Engineer: The target is small ribosomal subunit protein uS8 from the Parcubacteria group.

Target sequence: MHDPIADMLISIKNAGNAGKSTAVVPFSKMKETIATVLFQNGFIASYAKKGKKVVKTLELGIAFDGKQPRVANVARVSKPSKRVYIKAAEIKLVKNGYGLLVLSTPKGVMTGAEARKAQVGGEALFKIW

Starting nanobody, numbered sequentially along the chain: QVQLVESGGGMVQPGGSLRLSCAASGFTYSNYSDSWVRRAPGKGPEWVSYINQDGSEKIYADSVKGRFTISRDNAKNTLYLQMNSLKPEDTALYYCARLVIRGRRGRLYWGQGTQVTVSS

Predicted complex (target, then binder):
Amino acid sequence: MHDPIADMLISIKNAGNAGKSTAVVPFSKMKETIATVLFQNGFIASYAKKGKKVVKTLELGIAFDGKQPRVANVARVSKPSKRVYIKAAEIKLVKNGYGLLVLSTPKGVMTGAEARKAQVGGEALFKIW
Amino acid sequence: QVQLVESGGGMVQPGGSLRLSCAASGFTYSNYSDSWVRRAPGKGPEWVSYINQDGSEKIYADSVKGRFTISRDNAKNTLYLQMNSLKPEDTALYYCARLVIRGRRGRLYWGQGTQVTVSS
Repeated sequence: MHDPIADMLISIKNAGNAGKSTAVVPFSKMKETIATVLFQNGFIASYAKKGKKVVKTLELGIAFDGKQPRVANVARVSKPSKRVYIKAAEIKLVKNGYGLLVLSTPKGVMTGAEARKAQVGGEALFKIW
Repeated sequence: QVQLVESGGGMVQPGGSLRLSCAASGFTYSNYSDSWVRRAPGKGPEWVSYINQDGSEKIYADSVKGRFTISRDNAKNTLYLQMNSLKPEDTALYYCARLVIRGRRGRLYWGQGTQVTVSS
């Protein structure tokens, strides 16, 4: 299945579980946008575009508390095979506020909290906690 | 009450140097990592550099690698960014950010920013 967003999320989870300080994924603007949201919300420690002109990667710094990774789990909501759209009023907290829902909206990629405040709905991309 | 306060910004000619400081206060946890992030006029935030909790790992954006050095003095609770060989494209508002992780919960704290302007 060609799901680069799911691959990125799984890479973050797997790197954390393996005690690795970074996860490296193929670069795309969408992944960089997602990484910005994750960084701003404390789920990753850094994100850096790296690599040569033809082969670009995104290096994601994994966030830890000691040996325990910040990211416990991920869940893809919208998939290439089945897209999921939600209205602003339908947006709920993830893990009582400890997790994050990320959406793609007409106003950009944002968190569920941001989308609800802006009163916009969109494609529910994934949850992370 | 936690606080991050940046300082050391200013106006400098291309090729010059500046040292930014970020004074942290009110943080009682030793388990954190720090970053510098900048926002150029008309652009979104750009991550610049990172240092982990014991200082053993430092990471830089390609655009600043070799010119900028991140460091931290844990005794003074102060984060630094030494900026050498400054270029006009380094002009931005520079923020320090501290990620505090405790268990499965994380919080990113921000300072107010310090302006760096590189022009003739």

Analyst: The structures are modeled, and every binding effect is a prediction drawn from them, not a measurement.

Engineer: Is I101W, in the binder's CDR3, an upgrade?

Analyst: No, it is predicted to be a large downgrade. Ile101 rests against the target's Ala63, Phe64, Asp65 and Arg70, while the tryptophan mutant has no reliable bound arrangement. The double ring may be too bulky for a site that suits a compact, branched side chain. The starting design stays.

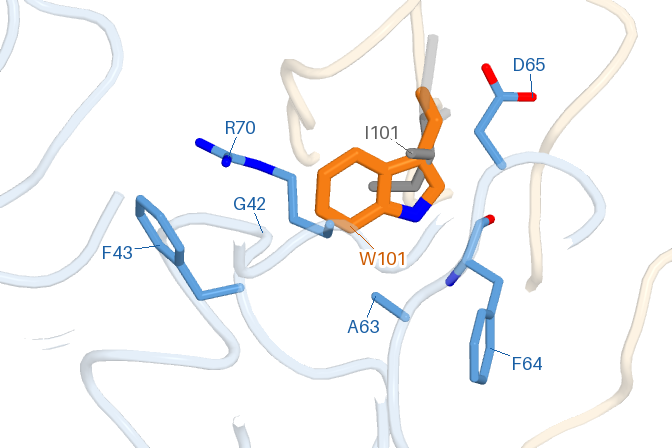
I101W overlaid on the earlier design's pose, with the old side chain gray, the new one orange, and target residues including Ala63, Phe64, Asp65 and Arg70 blue. In every panel, a dashed line is a polar contact in that particular model; the text follows the consensus of the predictions, so the two can differ.

Engineer: What does I101Y do to the binder's affinity for the target?

Analyst: It sharply lowers predicted affinity. Again, no dependable complex emerges to show what replaces isoleucine's contacts. Tyrosine is smaller than tryptophan and offers a hydroxyl, yet it also fares badly, suggesting that this site has little room for aromatic rings. Ile101 remains.

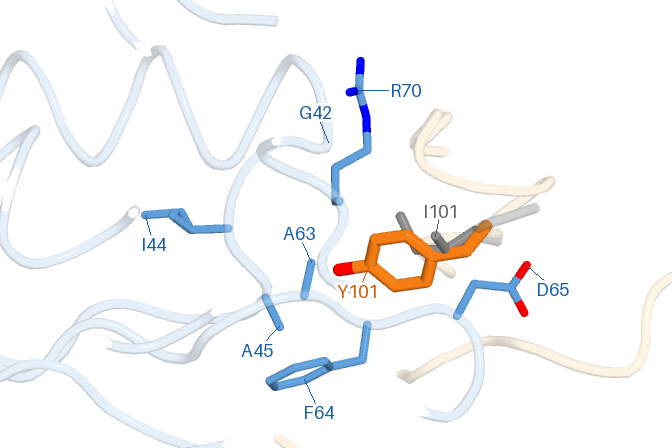
I101Y overlaid on the earlier design's pose, near target residues Ala63, Phe64, Asp65 and Arg70.

Engineer: Does the L108M mutant, also in CDR3, show enhanced affinity over the best design so far?

Analyst: Yes, predicted affinity is greatly enhanced. Leu108 touches the target's Phe39 and Gln40. Met108 keeps only Phe39, while the binder's Trp110 picks up Gln40. A flexible, unbranched methionine may let its neighbors settle more comfortably around the target's ring, though the contacts alone hardly explain so large a gain. L108M carries forward.

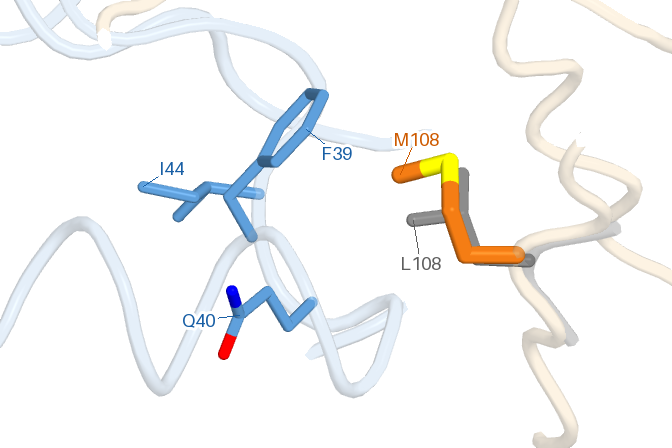
L108M beside target residues Phe39, Gln40 and Ile44.

Engineer: Is the M108F mutant worth pursuing for binding?

Analyst: No, it is expected to bind far worse. Met108 lies against the target's Phe39, but with phenylalanine there the binder cannot be placed with confidence. Aromatic rings can pair favorably, but they need the space and angle to do so, which this site may not offer. Met108 stays.

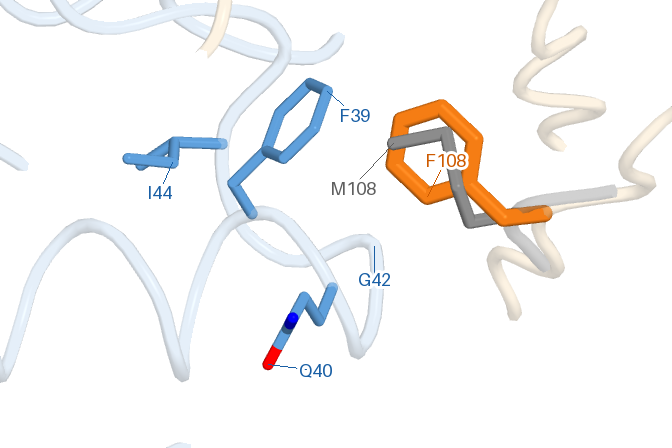
M108F with target residues Phe39, Gln40, Gly42 and Ile44.

Engineer: Is the E57K mutant, in CDR2, a stronger or weaker binder than the best design so far?

Analyst: Neither, the two are predicted to be about on par. Glu57 only grazes the target's Ser21, whereas Lys57 hydrogen bonds to it. That bond may do little more than replace one with water. The mutation is not adopted here.

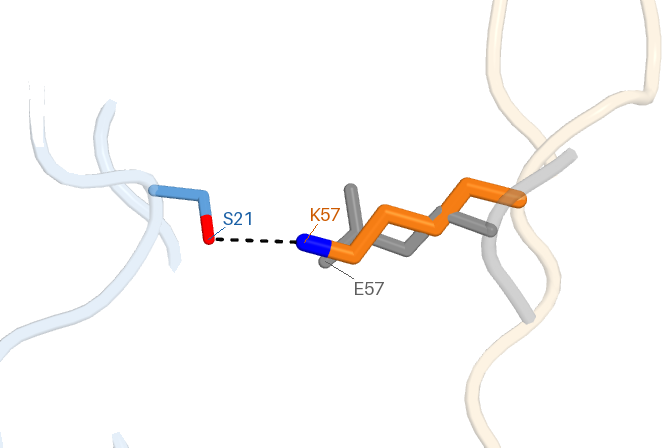
E57K next to the target's Ser21.

Engineer: Is S33A, in CDR1, an upgrade?

Analyst: No, a predicted downgrade. Ser33 makes marginal contact with the target's Ala45, and alanine has no consistent target contact. So faint a contact explains little. The hydroxyl might help organize the binder's own loops, but that is conjecture. Ser33 is retained.

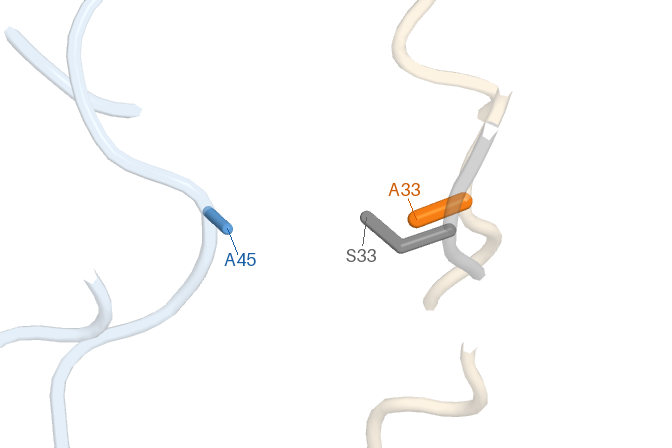
S33A near the target's Ala45.

Engineer: What do N31L in CDR1 and R105W in CDR3 together do to affinity?

Analyst: They lower it in the predictions. The binder's Asn31 hydrogen bonds to the target's Asp65 and the backbone of its Phe64, while leucine, lacking a polar side chain, merely leans on Asp65. The binder's Arg105 both packs against and hydrogen bonds to the target's Tyr98, while tryptophan only brushes the target's Tyr98 and Arg70. Both mutations remove polar contacts, so either could be responsible. Neither is kept.

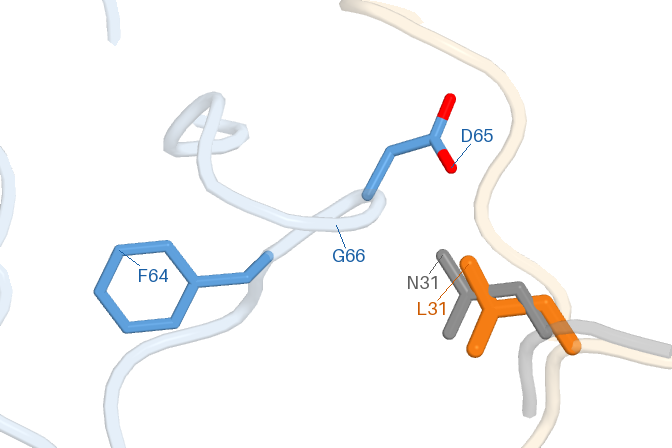
N31L with target residues Phe64, Asp65 and Gly66.

Engineer: Does pairing S33A with R104H, in CDR3, enhance affinity over the best design so far?

Analyst: No, computed affinity is diminished. Ala33 again loses the light touch on the target's Ala45. His104 preserves arginine's backbone hydrogen bond to the target's Arg70 but gives up its packing against the target's Ala72. Because S33A alone is already unfavorable, the cost of histidine, if any, is unclear. Both are dropped.

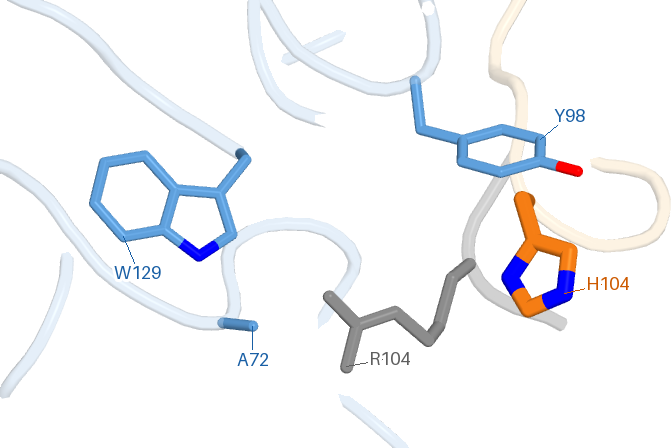
R104H with target residues Ala72, Tyr98 and Trp129.

Engineer: Is the S35Q mutant, in CDR1, worth pursuing?

Analyst: No, it is predicted to bind much worse. Ser35 sits against the target's Phe39, a helix residue also contacted by the binder's Val37, Trp47, Met108 and Trp110. The glutamine mutant yields no trustworthy binding geometry, plausibly because a longer polar side chain crowds that cluster. Ser35 stays.

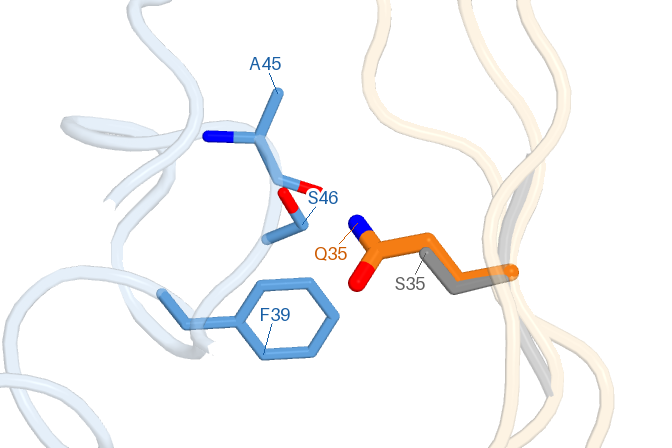
S35Q overlaid on the earlier design's pose, with target residues Phe39, Ala45 and Ser46.

Engineer: Does Y50R, in CDR2, make a stronger or weaker binder than the best design so far?

Analyst: Stronger, according to the predictions. Tyrosine and arginine both lie against Ala45 and Ser46 on a target strand, so the contacts do not reveal why. Arginine's long, flexible stem may follow the strand better while its charged tip stays hydrated. Y50R carries forward alongside L108M.

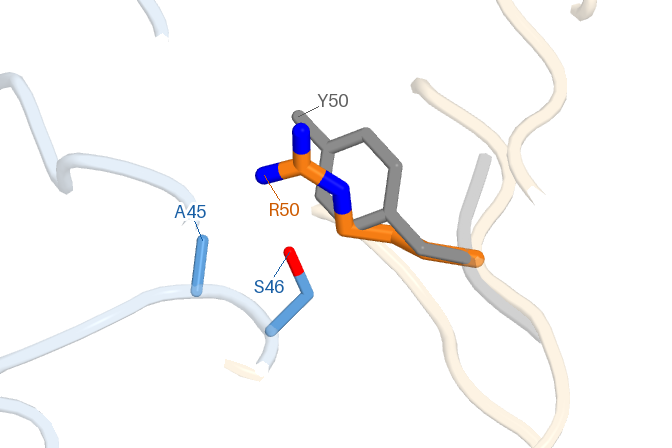
Y50R beside target residues Ala45 and Ser46.

Engineer: Is V100A, in CDR3, an upgrade?

Analyst: No, more of a predicted sidegrade. Neither valine nor alanine holds a lasting contact with the target, which may explain the tolerance. Elsewhere, binder Arg50 gains a hydrogen bond to target Ser46, while binder Pro45 loses contact with target Thr36, and binder Ile101 with target Arg70. Val100 remains.

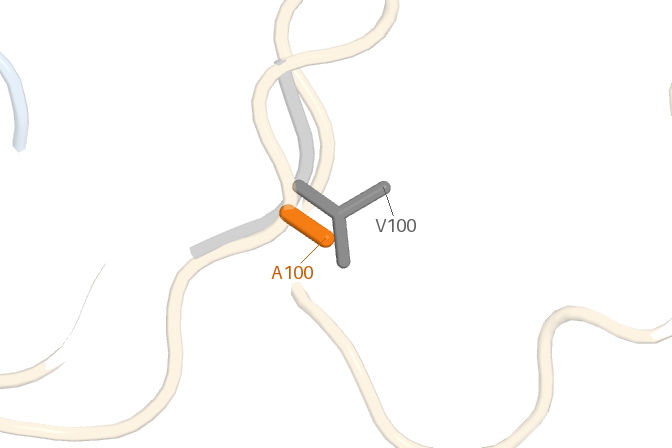
V100A, with no target residue close enough to be drawn.

Engineer: What does combining E57K with G103R, in CDR3, do to affinity?

Analyst: It raises the expected affinity. Glu57 has no stable target contact in this design, and Lys57 hydrogen bonds to the target's Ser21. Arg103 keeps glycine's backbone hydrogen bond to the target's Asp65. Next door, the binder's Arg104 gains backbone hydrogen bonds to the target's Asp65 and Tyr98, although binder Ile101 loses touch with target Arg70.

Replacing a flexible glycine may steady the loop, and positive charge may suit the acidic Asp65. E57K alone makes little difference, but that comparison predates Arg50, so the credit belongs to the pair. Both carry forward.

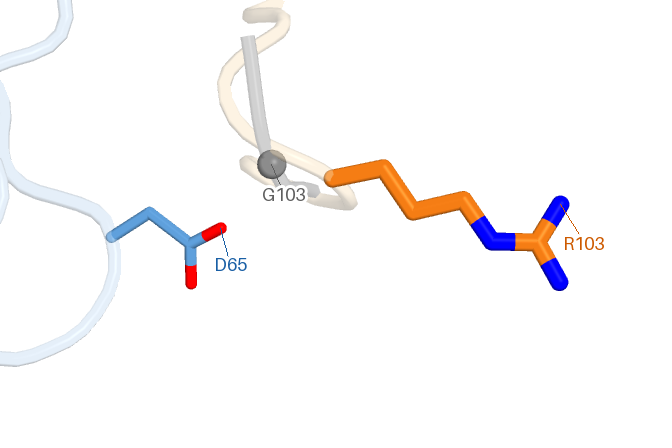
G103R next to the target's Asp65.

Engineer: Is a mutant with both R50Y and M108F worth pursuing for binding?

Analyst: No, its predicted binding is far worse. Arg50 contacts the target's Ala45 and Ser46, and Met108 its Phe39, but the double mutant's placement is too uncertain to assign new contacts. The earlier M108F result makes phenylalanine a likely contributor, though this mutant cannot separate the two effects. Neither is adopted.

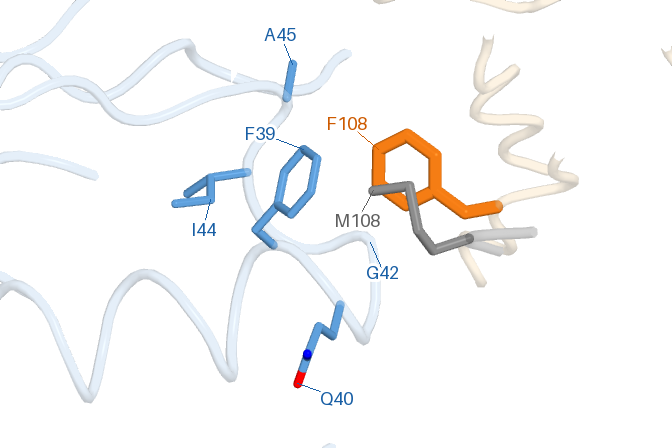
M108F among target residues Phe39, Gln40, Gly42, Ile44 and Ala45.

Engineer: With R50Y alone, is the binder stronger or weaker than the best design so far?

Analyst: Weaker, as modeled. Tyrosine contacts the target's Ala45 and Ser46 just as arginine does, so the cause remains unresolved. Still, the preference for arginine now holds in both directions and in two backgrounds. Arg50 stays.

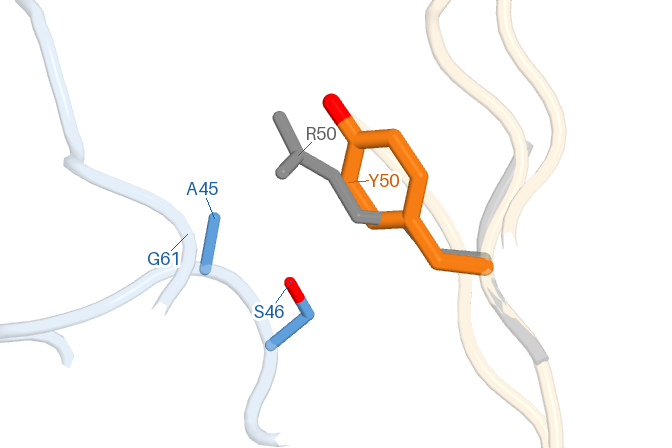
R50Y with target residues Ala45, Ser46 and Gly61.

Engineer: Is R50H together with R104D an upgrade?

Analyst: No, the prediction is a large downgrade. His50 keeps the packing against the target's Ala45 and Ser46 and adds a hydrogen bond to the Ala45 backbone. Asp104 retains the backbone hydrogen bond to the target's Arg70 but loses those to its Asp65 and Tyr98, along with the packing against its Gln68. Farther away, binder Pro45 leaves target Thr36, and binder Asp62 loses its backbone-to-backbone hydrogen bond with target Lys49.

A new negative charge near the target's Asp65 could displace the loop, but neither mutation appears alone, so the blame cannot be divided. Both are discarded.

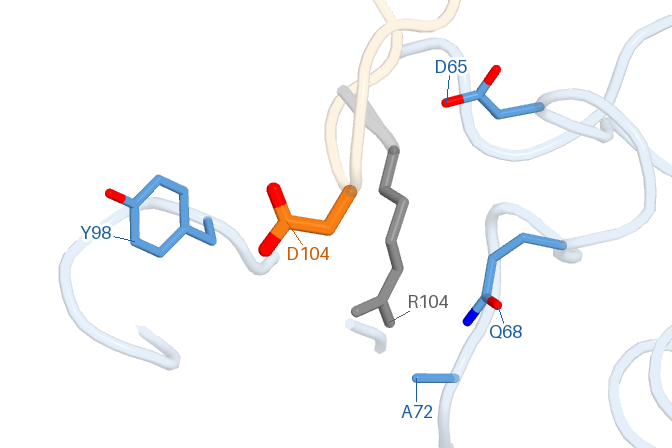
R104D with target residues Asp65, Gln68, Ala72 and Tyr98.

Engineer: Which design is best overall?

Analyst: The one carrying Y50R, E57K, G103R and L108M. It is predicted to bind far better than the starting nanobody, and its interface is modeled with confidence.

Final sequence: QVQLVESGGGMVQPGGSLRLSCAASGFTYSNYSDSWVRRAPGKGPEWVSRINQDGSKKIYADSVKGRFTISRDNAKNTLYLQMNSLKPEDTALYYCARLVIRRRRGRMYWGQGTQVTVSS

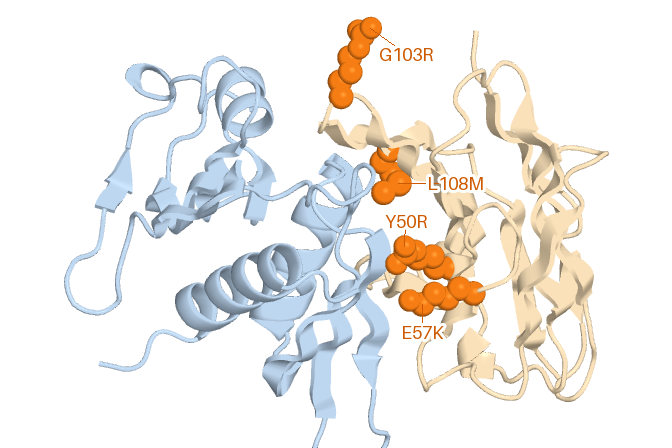
The whole final complex, with the target pale blue, the binder pale orange, and the side chains that differ from the start as orange spheres.

Engineer: What does this target want from a binder?

Analyst: The predictions favor a close, mostly hydrophobic fit around the target's Phe39, built from the binder's framework residues Val37, Trp47 and Trp110, a small Ser35 and a flexible Met108. Along the target's Ala45 and Ser46, they prefer arginine to tyrosine at binder position 50.

In CDR3, they favor compact Ile101 against the target's Ala63, Phe64 and Asp65, followed by a loop whose backbone hydrogen bonds to the target's Asp65, Arg70 and Tyr98. Arginines at binder positions 103 to 105 suit that arrangement, with Arg103 supported only in combination with Lys57.

They argue against aromatic rings at binder positions 101 and 108, glutamine at 35 and alanine at 33, as well as the pairs N31L with R105W and R50H with R104D. Above all, they favor keeping added bulk out of the positions that already fit against the target's Phe39 and Phe64.